Varying an antibody against a Paenibacillus cofactor biosynthesis protein

A threonine at the end of a strand stands out in this site, because two residues of one antibody loop form hydrogen bonds with its backbone. It belongs to the target, a dinitrogenase iron-molybdenum cofactor biosynthesis domain-containing protein from Paenibacillus. All structures and binding outcomes here are computed, not measured.

Target sequence: MPNRIAIGSSDGQWIDQHFGSCEQFVVYDVSAAGDWTLVEVRTTGSEGFTGRHSQEQLNQIIALISDCSTVLVSRLGMGASEELKERGIAFSTDYISLKHAQEKLVTV

Starting antibody Fv: VH: QVQLVQSGAEVKKPGSSVKVSCKASGGSSKVATFHWVRQAPGQGLEYLGYIVYLFLVPNYNEKFKGRVTITADKSTSTAYMELSSLRSEDTAVYYCARRETSILGGDPDYWGQGTMVTVSS VL: DVVMTQSPLSLPVTLGQPASISCRSSQSLLDNGGINSLYWFQQRPGQSPRRLIYKASNRDSGVPDRFSGSGSGTDFTLKISRVEAEDVGVYYCMQMFQAPYTFGQGTKLEIK

In silico complex, binder last:
Amino acid sequence: MPNRIAIGSSDGQWIDQHFGSCEQFVVYDVSAAGDWTLVEVRTTGSEGFTGRHSQEQLNQIIALISDCSTVLVSRLGMGASEELKERGIAFSTDYISLKHAQEKLVTV
Amino acid sequence: QVQLVQSGAEVKKPGSSVKVSCKASGGSSKVATFHWVRQAPGQGLEYLGYIVYLFLVPNYNEKFKGRVTITADKSTSTAYMELSSLRSEDTAVYYCARRETSILGGDPDYWGQGTMVTVSS
Amino acid sequence: DVVMTQSPLSLPVTLGQPASISCRSSQSLLDNGGINSLYWFQQRPGQSPRRLIYKASNRDSGVPDRFSGSGSGTDFTLKISRVEAEDVGVYYCMQMFQAPYTFGQGTKLEIK
């Protein structure tokens, strides 16, 4: 199984989005050698978001990235963390650049 | 509704290059990914690669790496596939397809009409 | 690369009878969310491919309900409950689990 990572990023350079209000995820596949390949960008649709985090909306966001093994966002609420753990999706809550995140993952 | 219109058929000599265009009309999504697929006469479908439109970042099937270049122009909503060092086995219909991934609309799949590229000496 | 193997490669069918096409992948297409990244396409003579089924079992809009997809992991099936004349063409399975994305060889459906 490829190591697929969803990143909450507004600009593709920084992990700057809160999970529950994330407008887009930038999706990468990471090889065993640590090579990152951009797969696609996925959107939650800004027109449908009013700043509320219903359980239905949370489930839809999780479904959008359910093929990913890992989610990188700047912030993540308790409800989202429990849902991600139940699905076996790892997560990190760091406001850092994608370059820095790539460097962290390579040193493992 | 999105429509994908590809450039017209081309006849090329071995060793030359071809650049096929794929213009999207009827709507634009910044999150779209454009895929390129080909089909030799009487043969099955073969995947070439894709480009992530928002960032203009391509990915290529290793089989074609070095000969294929996939680009896009946001000002014209057009994706391009260029194949260099053409050989007779590159004779095929080349298709573009556009995929959008969104929580709101599912995963619609749009295909161009195809572009016949004939490589003959 | 993920190898996709279809059977049969040629499928003659009597009008009104069912048809079944098998697709096997060289590795599991099941993701962490329990979704199979397996797709079915139809290509009618002289036309571009058209997606029929996405994520193994979901029909695209406008696809007749006589088409259904099933399976999980490495084994998948496309079924047509009652073949009609318009169903003539070549059917391909495709995986989008791991790049490079790959197609099966195709199954040519024709009317006896």

Binder residues are marked HC for the heavy chain or LC for the light chain, and unmarked residues are the target's. Numbering is sequential along each chain, with no antibody scheme applied. Each trial changes the current lead, initially the starting design, and is compared with it. A change carries forward only when it produces a new lead.

HC S102, in CDR-H3, lightly touches the target's T43 and L64. What does S to F at position 102 do?

Result: Predicted binding is far weaker. The variant has no reliable placement on the target, so its contacts cannot be read. A phenyl ring may be too bulky here, between HC T101 and HC I103, the residues bonded to the T43 backbone.

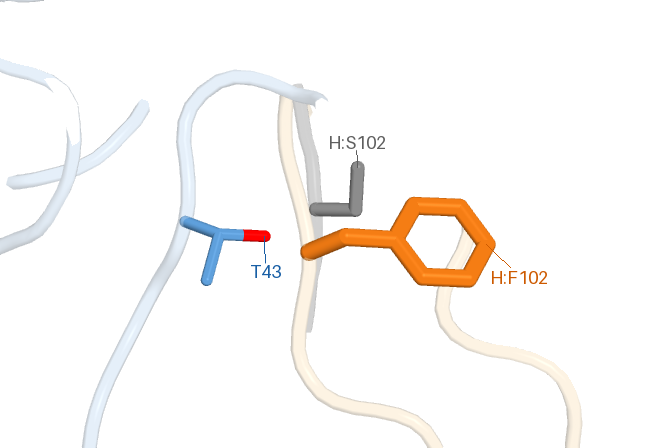
S to F at HC position 102 beside T43, with the old side chain gray, the new one orange and the target blue. In every panel, a dashed line is a polar contact in that particular model; the discussion ignores those that don't recur across predictions.

HC V31, in CDR-H1, rests against V41 and T43. How does V to S at position 31 fare?

Result: The change is predicted to strengthen binding, and this variant becomes the current lead. Serine keeps the T43 contact, HC K30 gains a hydrogen bond to Q24, and both HC K30 and HC S102 settle against T43. A smaller, polar side chain may let its neighbours approach the strand.

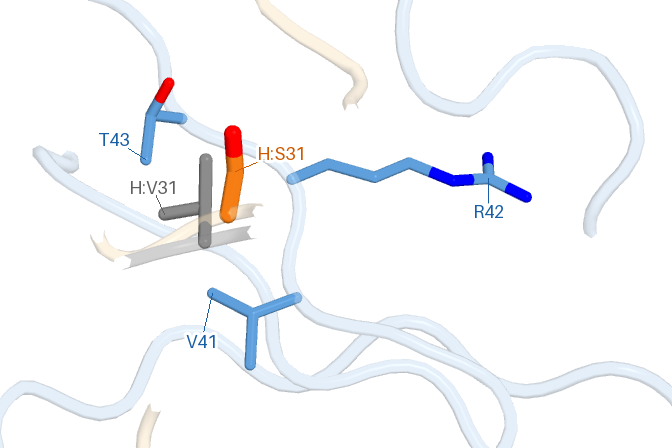
V to S at HC position 31, with V41, R42 and T43.

HC Y50, in CDR-H2, hydrogen-bonds to the L38 backbone and lies against V39. What follows from Y to I at position 50?

Result: The variant is expected to be a far weaker binder, and no dependable arrangement of the complex emerges. Isoleucine has neither the hydroxyl nor the reach of tyrosine, which probably costs it a hold on the strand.

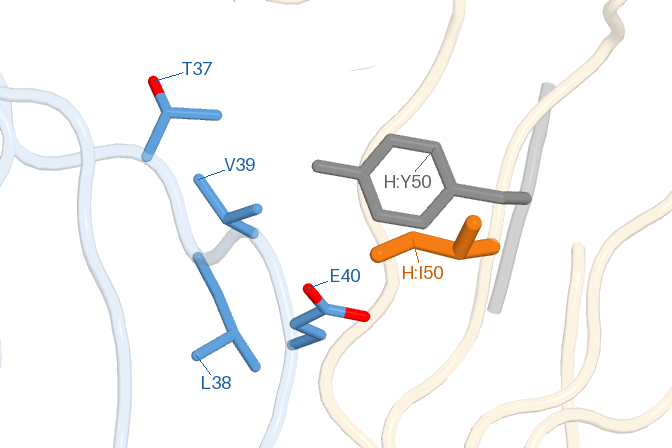
Y to I at HC position 50, with T37, L38, V39 and E40.

HC V57, also in CDR-H2, contacts L38. What is the effect of V to M at position 57?

Result: The modelled interface deteriorates. Methionine still meets L38, but HC K30 loses its packing against T43. The longer, more flexible side chain may fit less neatly than compact valine, although the link to HC K30 is unclear.

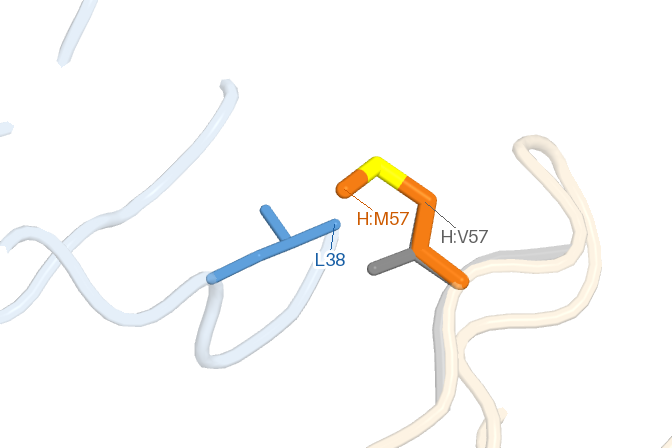
V to M at HC position 57, with L38.

LC D31, in CDR-L1, sits against D67, which is also negatively charged. What happens with D to M at position 31?

Result: Predicted binding is stronger, and the current lead now carries LC M31 along with HC S31. Methionine packs against R4 and D67. LC N32 gains hydrogen bonds to the backbones of D67 and R87, and LC I35 meets S66, while LC G33 loses its backbone bond to S66. Relief of charge repulsion probably lets the loop settle, though the added packing may also contribute.

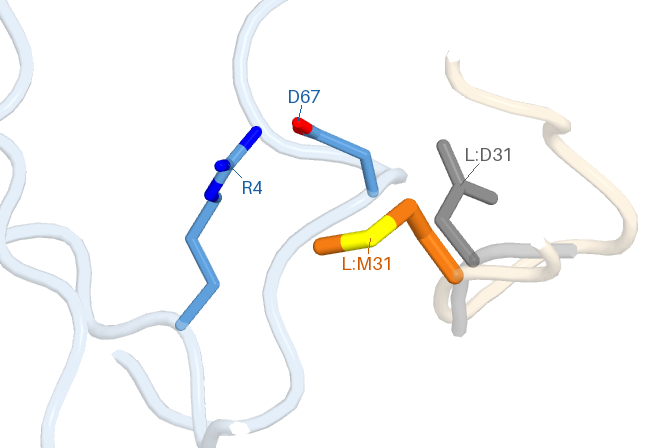
D to M at LC position 31, with R4 and D67.

LC F97, in CDR-L3, lies against M1 and P2 at the start of the target chain. How does F to Y at position 97 compare?

Result: Predicted binding is about the same, so phenylalanine stays. Tyrosine touches the same residues, and its extra hydroxyl appears to add nothing useful.

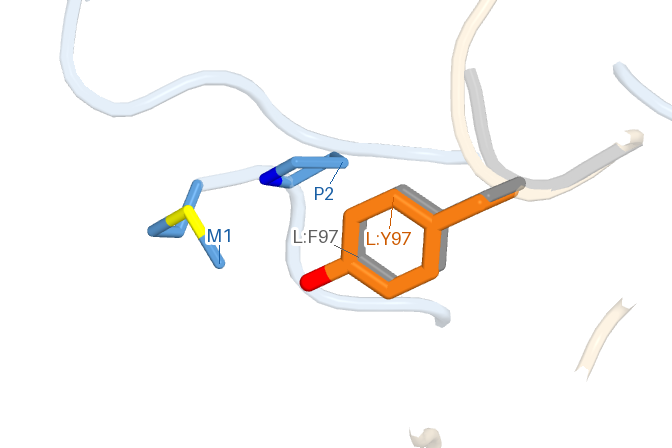
F to Y at LC position 97, with M1 and P2.

In the current lead, HC S31 only grazes V41, R42 and T43. What does S to L at position 31 bring?

Result: The change is predicted to impair binding. Leucine packs against T43, but HC V52 loses contact with E40. Both valine and leucine fall behind serine, which suggests that this spot suits a small polar side chain better than a larger hydrophobic one.

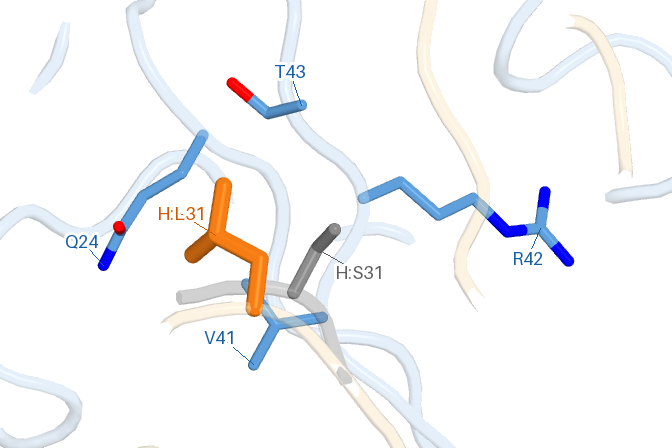
S to L at HC position 31, with Q24, V41, R42 and T43.

LC A56, in CDR-L2, makes no consistent contact with the target. What comes of A to G at position 56?

Result: The modelled interface holds about level, and the current lead stands. Glycine also stays clear of the target, so the missing methyl group probably matters little. The hydrogen bond from HC T101 to E40 disappears, for no evident reason and at no clear cost.

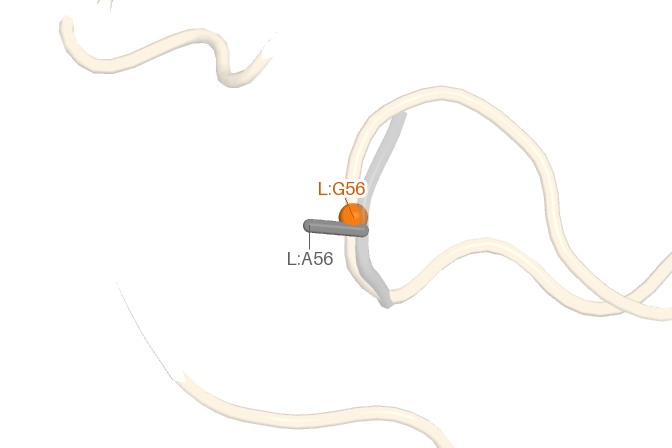
A to G at LC position 56, with no target residue near enough to draw.

LC Y101, in CDR-L3, just brushes V39. How does the design respond to Y to I at position 101?

Result: It is expected to be a weaker binder. Isoleucine has no lasting target contact, and LC N32 loses its hydrogen bond to the R87 backbone. The tyrosine may support the surrounding loops, since its light touch on the target hardly explains the loss.

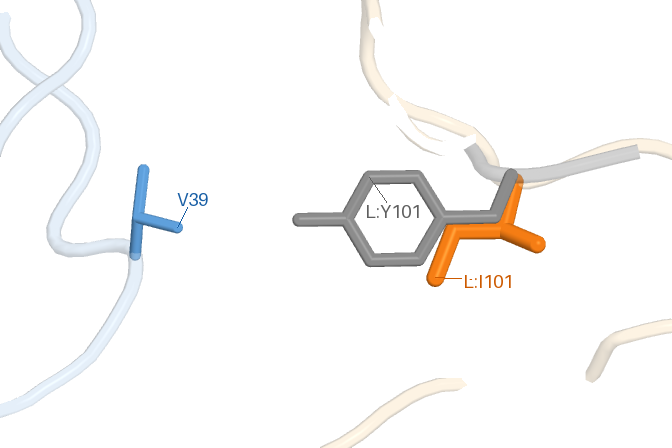
Y to I at LC position 101, with V39.

LC F97 presents its ring to M1 and P2. What does F to V at position 97 do?

Result: Predicted binding is essentially unchanged, and the change is not kept. Valine reaches only M1, while LC Q98 takes up contact with P2. That compensation may be why an aromatic ring is dispensable here.

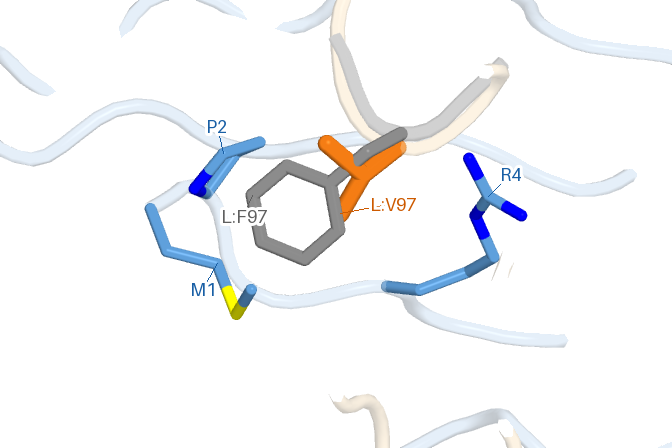
F to V at LC position 97, with M1, P2 and R4.

HC T33, in CDR-H1, makes glancing contact with V39 and E40. What is the outcome of T to A at position 33?

Result: The change is predicted to weaken binding. Alanine no longer keeps contact with the target. Threonine may fill a small space beside the strand that a lone methyl group leaves empty.

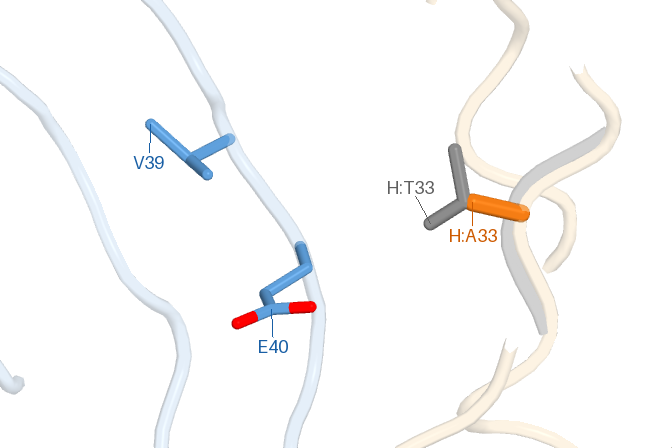
T to A at HC position 33, with V39 and E40.

HC V57 leans on L38. How does V to T at position 57 turn out?

Result: The variant is expected to bind about as well, and valine remains. Threonine preserves the L38 contact. It shares valine's short, branched shape, which methionine lacks, so shape seems to count for more than hydrophobicity here.

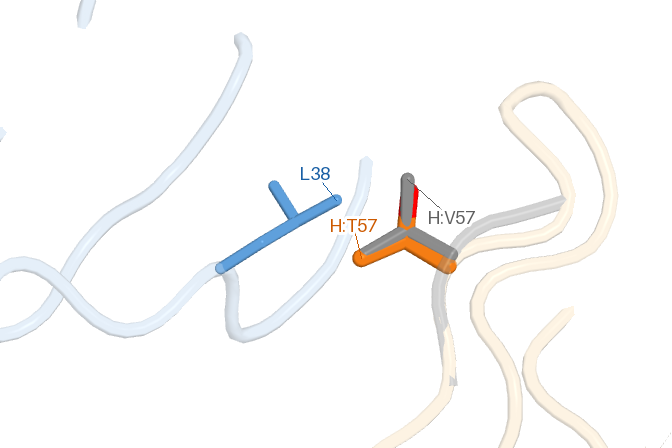
V to T at HC position 57, with L38.

HC Y50 still bonds to the L38 backbone and packs against V39. What does Y to I at position 50 do now that the current lead includes LC M31?

Result: Predicted binding is again far weaker. Isoleucine scarcely reaches L38 and V39, and the losses spread along CDR-H2: HC V52 leaves E40, HC L54 leaves V41 and HC V57 leaves L38. Tyrosine appears to seat the whole loop, though this change cannot separate the roles of its ring and hydroxyl.

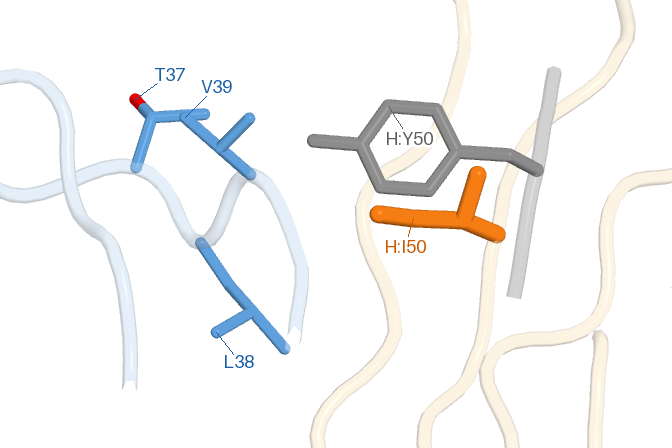
Y to I at HC position 50, with T37, L38 and V39.

HC T33 sits just within reach of V39 and E40. What follows from T to Y at position 33?

Result: The modelled interface deteriorates sharply. Tyrosine packs against E40, but the binder shifts on the target, HC V52 loses E40 and LC N32 loses its bond to the R87 backbone. The ring probably acts as a wedge. Taken with the alanine result, this suggests a space about the size of threonine.

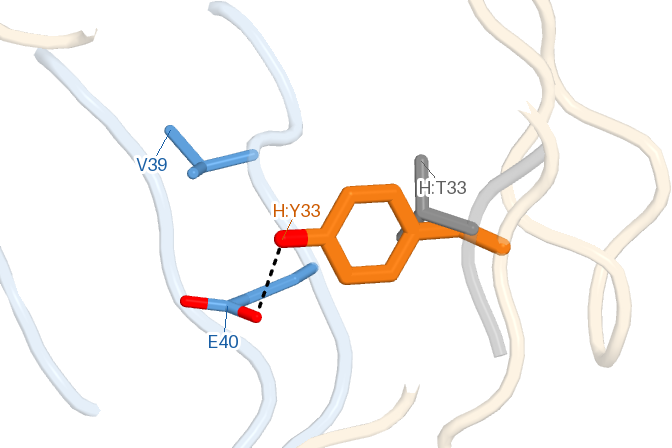
T to Y at HC position 33, with V39 and E40.

HC N59, in CDR-H2, has only faint contact with T37. What is the effect of N to Y at position 59?

Result: There is little difference in predicted binding, so asparagine stays. Tyrosine rests against T37, while the bond from HC T101 to E40 is lost. The two effects may cancel, or both may be minor.

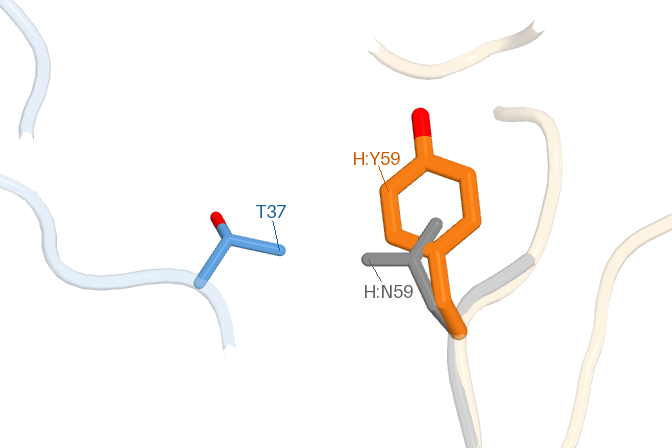
N to Y at HC position 59, with T37.

HC L56 lies in CDR-H2 without a regular partner on the target. How does L to G at position 56 fare?

Result: Predicted binding stays about level, and the current lead is retained. Glycine has no regular partner either. Neighbouring HC F55 gains contact with L38, and HC T101 loses its bond to E40. The leucine side chain seems to contribute little to the interface.

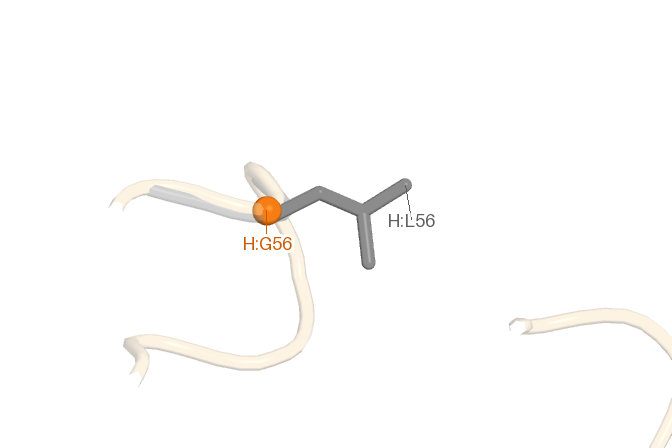
L to G at HC position 56, with no target residue near enough to draw.

In the current lead, HC S102 packs against T43. What happens with S to T at position 102?

Result: The modelled interface neither improves nor deteriorates appreciably, and serine is kept. Threonine touches T43 and L64 only lightly. The position apparently has room for an extra methyl group, though not for a phenyl ring.

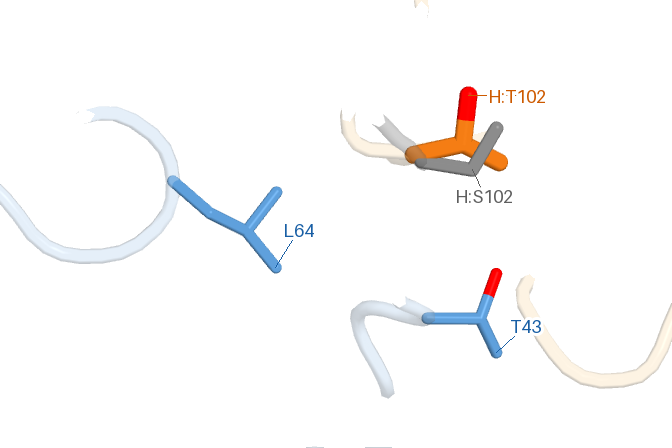
S to T at HC position 102, with T43 and L64.

The best design of the series combines V to S at HC position 31 with D to M at LC position 31. It is expected to be a far stronger binder than the starting design, and its interface is modelled with confidence.

Its sequence: VH: QVQLVQSGAEVKKPGSSVKVSCKASGGSSKSATFHWVRQAPGQGLEYLGYIVYLFLVPNYNEKFKGRVTITADKSTSTAYMELSSLRSEDTAVYYCARRETSILGGDPDYWGQGTMVTVSS VL: DVVMTQSPLSLPVTLGQPASISCRSSQSLLMNGGINSLYWFQQRPGQSPRRLIYKASNRDSGVPDRFSGSGSGTDFTLKISRVEAEDVGVYYCMQMFQAPYTFGQGTKLEIK

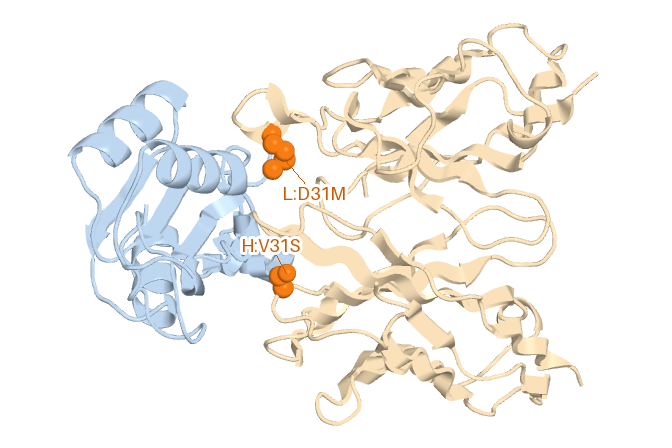
The whole final complex, with the target pale blue, the binder pale orange and the side chains that differ from the start as orange spheres.

The predictions favor a binder that follows the target strand from T37 to T43 and hydrogen-bonds to its backbone. HC Y50 does so at L38, and replacing it with isoleucine is very costly. Around it, hydrophobic HC V52, HC L54 and HC F55 cover the strand. HC T101 and HC I103 pair with the T43 backbone, and HC I103 also reaches the helix at Q60, I61 and L64. Of these, only HC Y50 is varied, so the others' importance is inferred from contacts.

Beside the strand, the predictions favor modest side chains: serine at HC 31, threonine at HC 33, valine or threonine at HC 57, and serine or threonine at HC 102. On the light chain they favor tyrosine at LC 101 and uncharged methionine at LC 31, next to where LC N32 bonds to the target backbone around D67. LC 56, LC 97, HC 56 and HC 59 tolerate the changes tried. The things to avoid are a negative charge facing D67, aromatic bulk at HC 33 or HC 102, longer hydrophobic side chains at HC 31 or HC 57, and trimming HC T33 or LC Y101 merely because their contacts look slight.